A nanobody aimed at this site on a bacterial DUF433 domain-containing protein has a mixed surface to satisfy. Acidic helical side chains lie among leucines and alanines, beside a loop with exposed backbone, so covering the nonpolar patches risks taking water away from polar groups that then need new partners.

Target sequence: MKVRKRTELGQYIVADPDICHGQLTFKGTRIMVKSVLYYVAKDKDWDWIAQEYDGSVKREAIAEAVALANDALLEKMGEQRRAA

Starting nanobody: QVQLQESGGGLVQPGGSLRLSCAASGSTVLSPLMGWYRQAPGKQREPVAISYRSGIKNYAEPVKGRFTISRDNAQNKVYLQMNSLKPEDTAVYYCWLYRFSEAEASWGQGTQVTVSS

Predicted structure:
């Protein structure tokens, strides 16, 4: 079993092996990206989501989470071989 | 693996402009996340601008309105147009790429940007 090292995925989001078992979280918190995306899927207002975490998750961080989810999906569906 | 090569750094006066370029090689896949980080002397490396495959772009607050990231997905290139440069923008700028399938980032060697009168 390999421990992944801390990797930033943008302005707000990080994968840190010492936090939530390496799940995506918002920098400086233990708030998981999946929890925020769940609220987005439940049609929660983004200002409400930000207030739910006392402002620790800005609207821009929510937008980054959505962008990452979209990019991960696109990468999974469009996996390609390396350049020859 | 993936190799990143930056260019376009240099010395410029305050208020000036520079355009950084980064070419990714070793992959035919559209990179999902590409962008720029910077590290000033004595400071931690920080994100500057991130371009998502979807077309969404995120900027660090100090550079919003002055810097513009763009990418050429067909050539796996990313660019950073830096306008209205300030002395506090002085740093080594690193090209950055992340692939979800490998859960690891790739970094360029860095290009120095110095903004000084």
């Amino acid at each position: 079993m390999k421990v992944r090292k801390r990797t930033e995925l943008g302005q707000y989001i990080v994968a840190d092996p010492d936090i939530c078992h390496g799940q995506l979280t918002f920098k400086g918190t233990r708030i998981m990206v999946k929890s925020v995306l769940y609220y987005v899927a439940k049609d929660k207002d983004w200002d409400w989501i930000a207030q739910e975490y006392d402002g620790s998750v800005k609207r821009e961080a929510i937008a980054e989470a959505v962008a990452l989810a979209n990019d991960a999906l696109l990468e999974k569906m469009g996996e390609q071989r390396r350049a020859a | 693996q993936v190799q990143l090569q930056e260019s376009g750094g240099g010395l410029v006066q305050p208020g000036g402009s520079l355009r950084l370029s980064c070419a990714a090689s070793g992959s035919t896949v559209l990179s999902p996340l590409m962008g720029w980080y910077r590290q000033a002397p004595g400071k931690q490396r920080e994100p500057v601008a991130i371009s998502y495959r979807s077309g969404i772009k995120n900027y660090a607050e100090p550079v919003k309105g002055r810097f513009t990231i763009s990418r050429d997905n067909a050539q796996n290139k990313v660019y950073l147009q830096m306008n209205s440069l300030k002395p506090e923008d002085t740093a080594v700028y690193y090209c950055w790429l992340y692939r979800f399938s490998e859960a690891e980032a790739s970094w360029g060697q860095g290009t120095q940007v110095t903004v000084s009168s």

All structures and outcomes here are computed, and none has been checked by experiment. Residues are numbered sequentially along each chain, without an antibody numbering scheme. Each round makes substitutions in the template, the best nanobody so far, and is judged against it.

## Round 1: V29K+Y59S

V29 in CDR1 has no stable contact, and Y59 in CDR2 only grazes target Q11. The pair is predicted to be harmless but brings no gain, so the template stays. K29 brushes target R82 and S59 still grazes Q11, probably too lightly to matter.

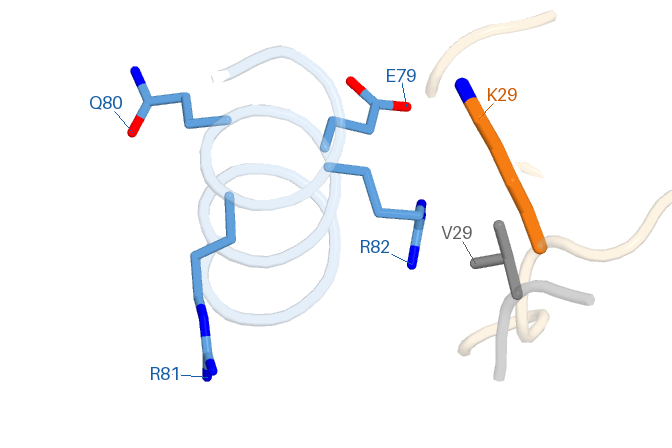
V29K near target E79 to R82, with the old side chain gray, the new one orange and target residues blue. Throughout, dashed lines are the polar contacts of just the one model drawn; a bond that most other predictions lack is treated as absent in the text.

## Round 2: W96L+Y98M

In CDR3, W96 rests on target L9, and Y98 on target T7 and L9. The modelled interaction gets far weaker, and the pair is dropped. No reliable pose emerges, though broad aromatic rings plausibly cover this loop better than aliphatic chains.

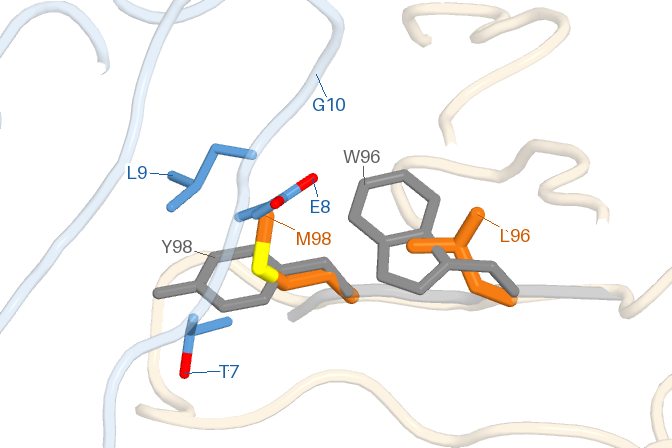
W96L+Y98M laid onto the template's pose, beside target T7 to G10.

## Round 3: T28H+I56V

T28 in CDR1 lies against target R82, and I56 in CDR2 against target A67. The predicted effect is neutral, leaving the template unchanged. H28 only skims R82, while valine seems large enough to preserve the A67 contact.

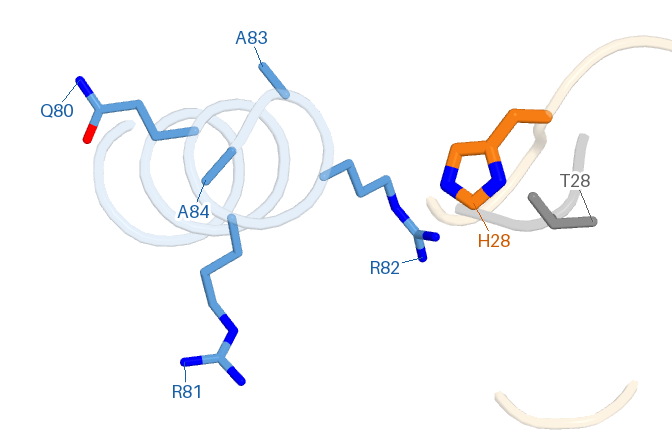
T28H beside target Q80 to A84.

## Round 4: V29T+I50P

V29 has no lasting partner, while I50 in CDR2 sits on target G10. This pair is expected to help and enters the template. T29 stays free and P50 still covers G10. Binder Y37 and Y52 gain hydrogen bonds to the backbone of target E8 and L9, respectively, and the N58 backbone bonds to target Q11, although S54 loses its bond to target D71. Compact proline may let the loop settle closer, but neither substitution is tested alone.

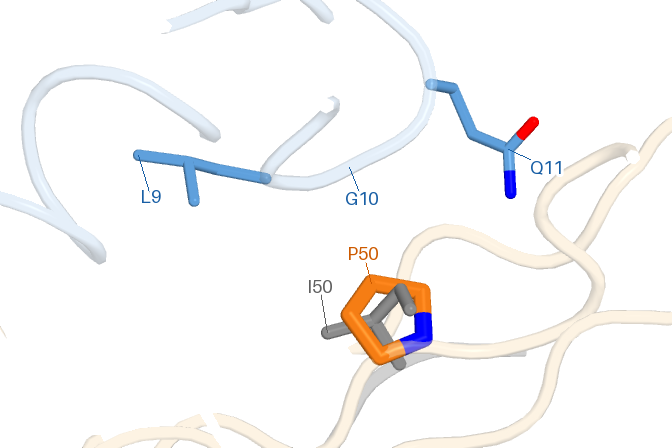
I50P beside target L9, G10 and Q11.

## Round 5: Y59R

Y59 makes only glancing contact with target Q11. Arginine is predicted to be harmful and is not kept. It finds no steady partner, and despite gains elsewhere, binder P47 leaves target G10 and Y52 stops packing against target E64. Since serine is tolerated in round 1, arginine's charge or length is a likelier cause than the missing ring.

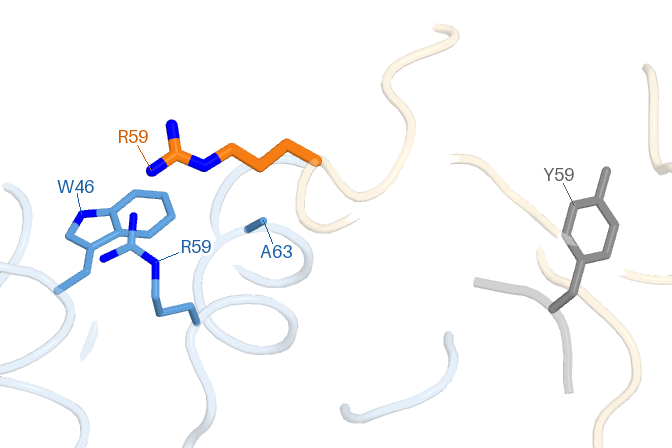
Y59R near target W46, R59 and A63, with the old binder laid onto the new pose.

## Round 6: R53L

R53 in CDR2 leans on target D71 and L74, and its backbone hydrogen-bonds to D71. The modelled interaction stays about the same, and the template stands. Leucine reproduces these contacts, suggesting that arginine's charge adds little here.

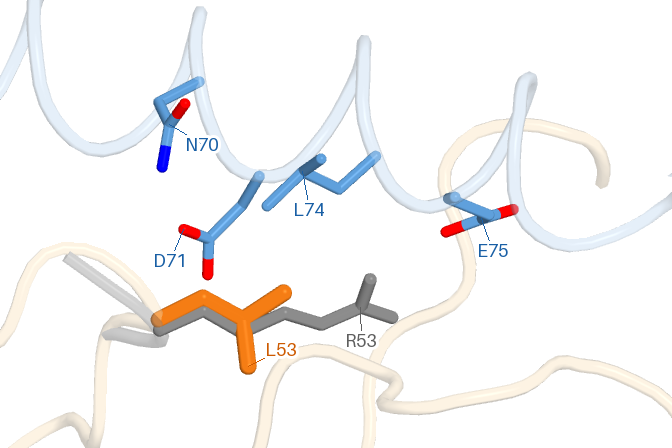
R53L with target N70, D71, L74 and E75.

## Round 7: I56M

I56 touches target A67. Methionine is expected neither to help nor to hurt, and is not adopted. It also reaches target A63 and E64, but the cost of ordering a flexible chain may cancel the wider coverage.

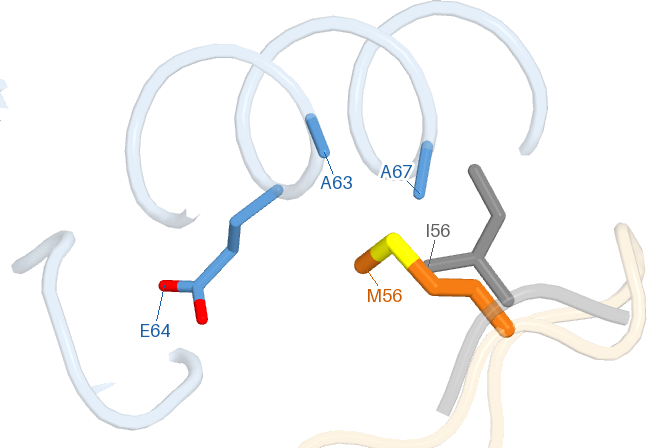
I56M with target A63, E64 and A67.

## Round 8: N58S

N58 in CDR2 hydrogen-bonds to target E64 and, through its backbone, to target Q11. The predicted effect is positive, so serine joins the template. It keeps both bonds and now also packs against E64. A shorter donor probably lets the helix fit more snugly.

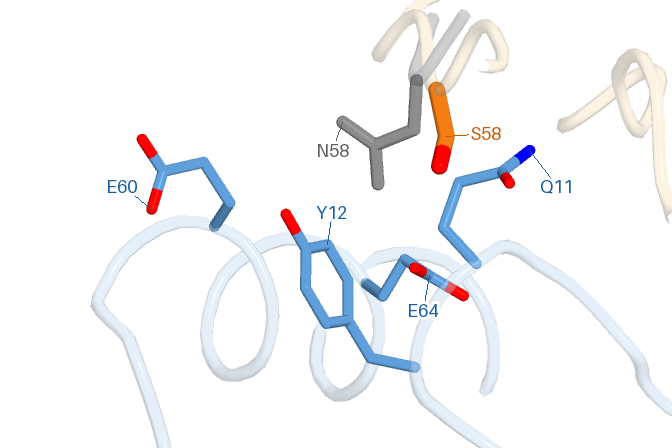
N58S among target Q11, Y12, E60 and E64.

## Round 9: Y52M+F100L

Y52 in CDR2 hydrogen-bonds to the target's L9 backbone and E64 while covering E64, A67 and L68. F100 in CDR3 lies across target L68, D71, A72 and E75. The pair is expected to hurt and is set aside. M52 keeps the packing without the hydrogen bonds, and L100 no longer packs against E75. Either loss could be responsible.

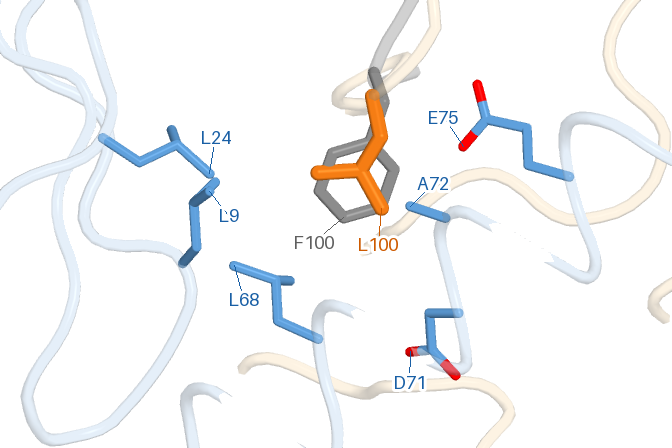
F100L with target L68, D71, A72 and E75.

## Round 10: S58H+Y98W

S58 bonds to target Q11 and E64, and Y98 covers target T7, L9 and A15. The predicted effect is strongly negative, and the template stays. H58 still bonds to E64 but loses the backbone bond to Q11, while W98 keeps tyrosine's partners. Added bulk at either position may displace the target loop.

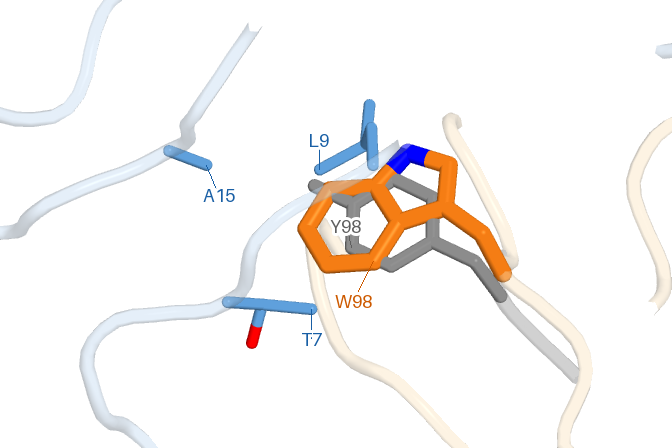
Y98W against target T7, L9 and A15.

## Round 11: P32R+R53S

P32 in CDR1 has no stable contact, and R53 rests against target D71 and L74. The modelled interaction gets stronger, and both substitutions carry forward. S53 gives up the packing but keeps the backbone bond to D71 and adds one from its hydroxyl. R32 has no fixed partner, though it may feel the acidic helix from a distance. Their contributions cannot be separated.

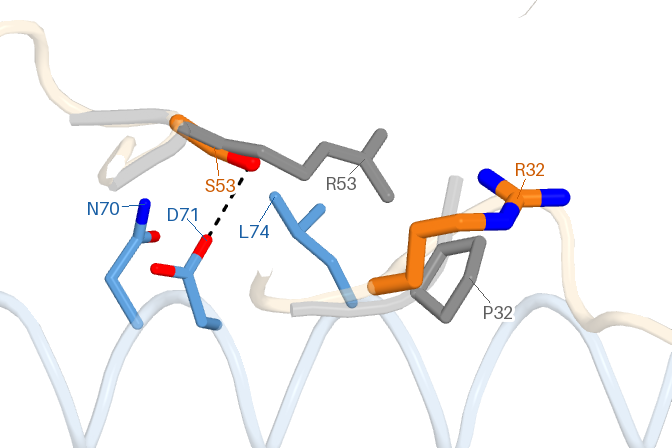
P32R+R53S with target N70, D71 and L74.

## Round 12: T29K+Y52R

T29 brushes target E79 and R82, while Y52 links the target's L9 backbone with E64, A67 and L68. This pair is predicted to be very harmful and is discarded. R52 forms a salt bridge with target D71, but the L9 bond disappears, as do binder S58's bonds to target Q11 and E64. Lysine at 29 is tolerated in round 1, so arginine is the likelier cause, apparently trading a fitted network for a charge pair.

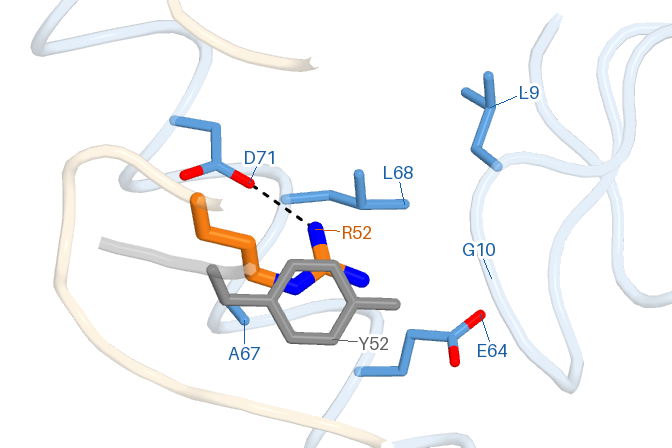
Y52R among target L9, E64, A67, L68 and D71.

## Round 13: S31F+Y98M

S31 in CDR1 skims target E75, and Y98 lies on target T7, L9 and A15. The modelled interaction gets weaker, so neither substitution is kept. F31 finds no steady contact, and M98 exchanges A15 for target M1. As in round 2, losing the ring at 98 may matter, but so may adding an unpartnered phenylalanine.

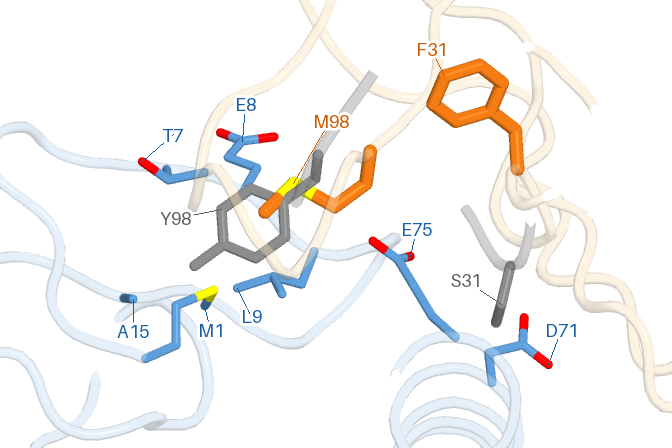
S31F+Y98M with target M1, T7, L9, A15 and E75.

## Round 14: L33P

L33 in CDR1 makes faint contact with target L9, L68 and D71. Proline is predicted to be helpful and enters the template. P33 packs against D71, binder R32 gains a salt bridge with target E75, and Y37 shifts its bonding to the target's E8 side chain and G10 backbone. Proline's restricted backbone may hold CDR1 in a shape that aims R32 at the helix.

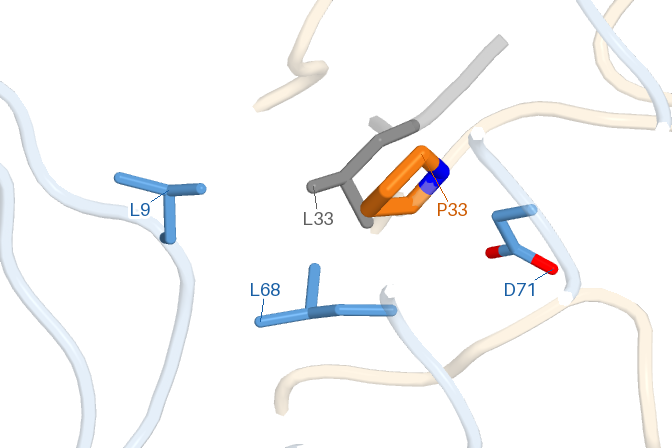
L33P beside target L9, L68 and D71.

## Round 15: Y52E+F100Y

Y52 bonds to target L9 and E64, and F100 covers the patch around target L68 and A72. The pair is expected to hurt badly and is rejected. With no dependable pose, contacts cannot explain why. Glutamate would plausibly be repelled by target E64 and D71, and the new hydroxyl at 100 may be costly to bury.

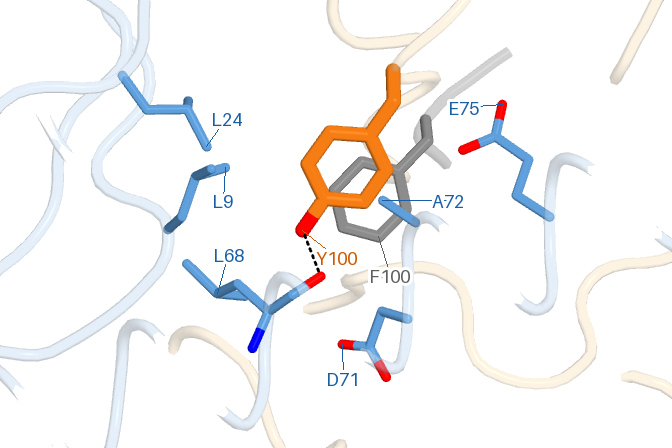
F100Y with target L68, D71, A72 and E75.

## Round 16: S31N

S31 now rests on target L74. No real change is predicted, and serine stays. Asparagine touches the same leucine, so its amide seems to offer nothing extra.

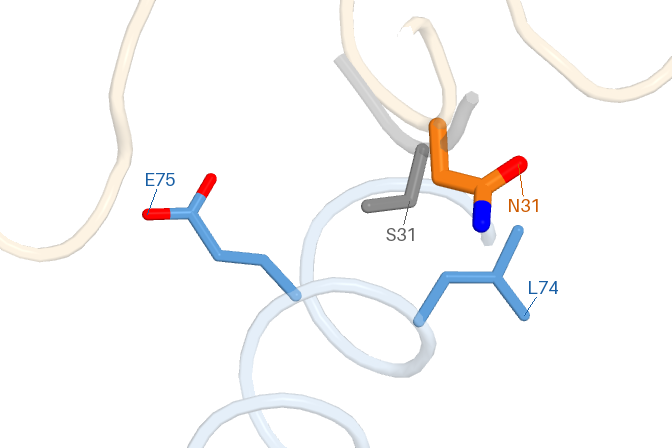
S31N beside target L74 and E75.

## Round 17: Y98F+F100W

Y98 sits on target T7 and L9, and F100 on target L68, D71, A72 and E75. The predicted effect is neutral, and the template is retained. Both new rings keep their packing partners and reach target M1, but the backbone bonds from binder positions 100 and 101 to E75 vanish. Broader packing may just offset the lost bonds.

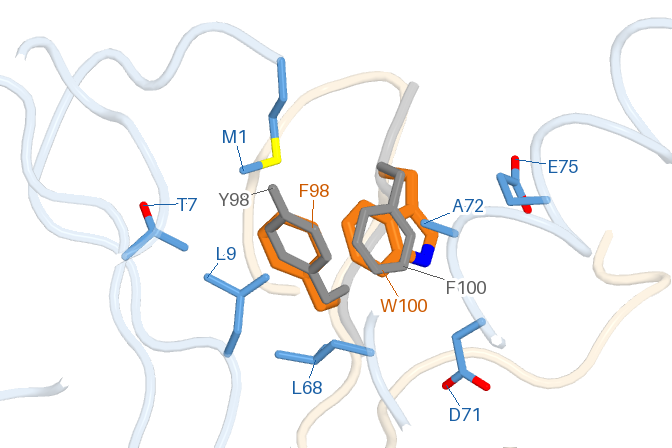
Y98F+F100W with target M1, T7, L9, L68, D71, A72 and E75.

## What this target wants from a binder

The best design is the template from round 14, carrying V29T+P32R+L33P+I50P+R53S+N58S. Its modelled interaction is far stronger than the starting nanobody's, and its interface is predicted with confidence.

Final sequence: QVQLQESGGGLVQPGGSLRLSCAASGSTTLSRPMGWYRQAPGKQREPVAPSYSSGIKSYAEPVKGRFTISRDNAQNKVYLQMNSLKPEDTAVYYCWLYRFSEAEASWGQGTQVTVSS

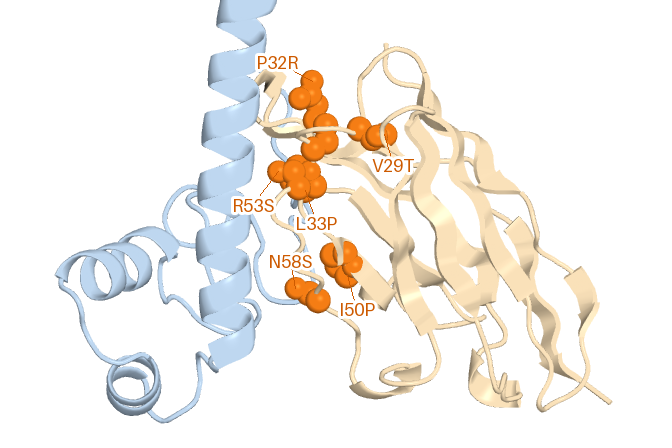
The final complex, with the target pale blue, the binder pale orange and substituted side chains as orange spheres.

The predictions favor an aromatic core in the binder: W96 and Y98 on the target's T7 to G10 loop, F100 on the helix around target L68 and A72, and Y52 joining loop to helix through packing and hydrogen bonds. Framework Y37 adds further bonds to the loop.

Around this core, they favor short hydrogen-bond donors facing the acids, with S58 at target E64 and S53 at target D71. They also favor proline at 33, alongside an R32 that reaches target E75. P50, like R32 and S53, is supported only as part of a pair. Binder positions 28, 29 and 56 appear more permissive.

The predictions argue against replacing core aromatics with aliphatic or charged side chains, enlarging 58 and 98 together, or placing arginine at 59. Even on this acidic surface, a new salt bridge or wider packing is not expected to help if it costs the hydrogen bonds that hold the loop and helix.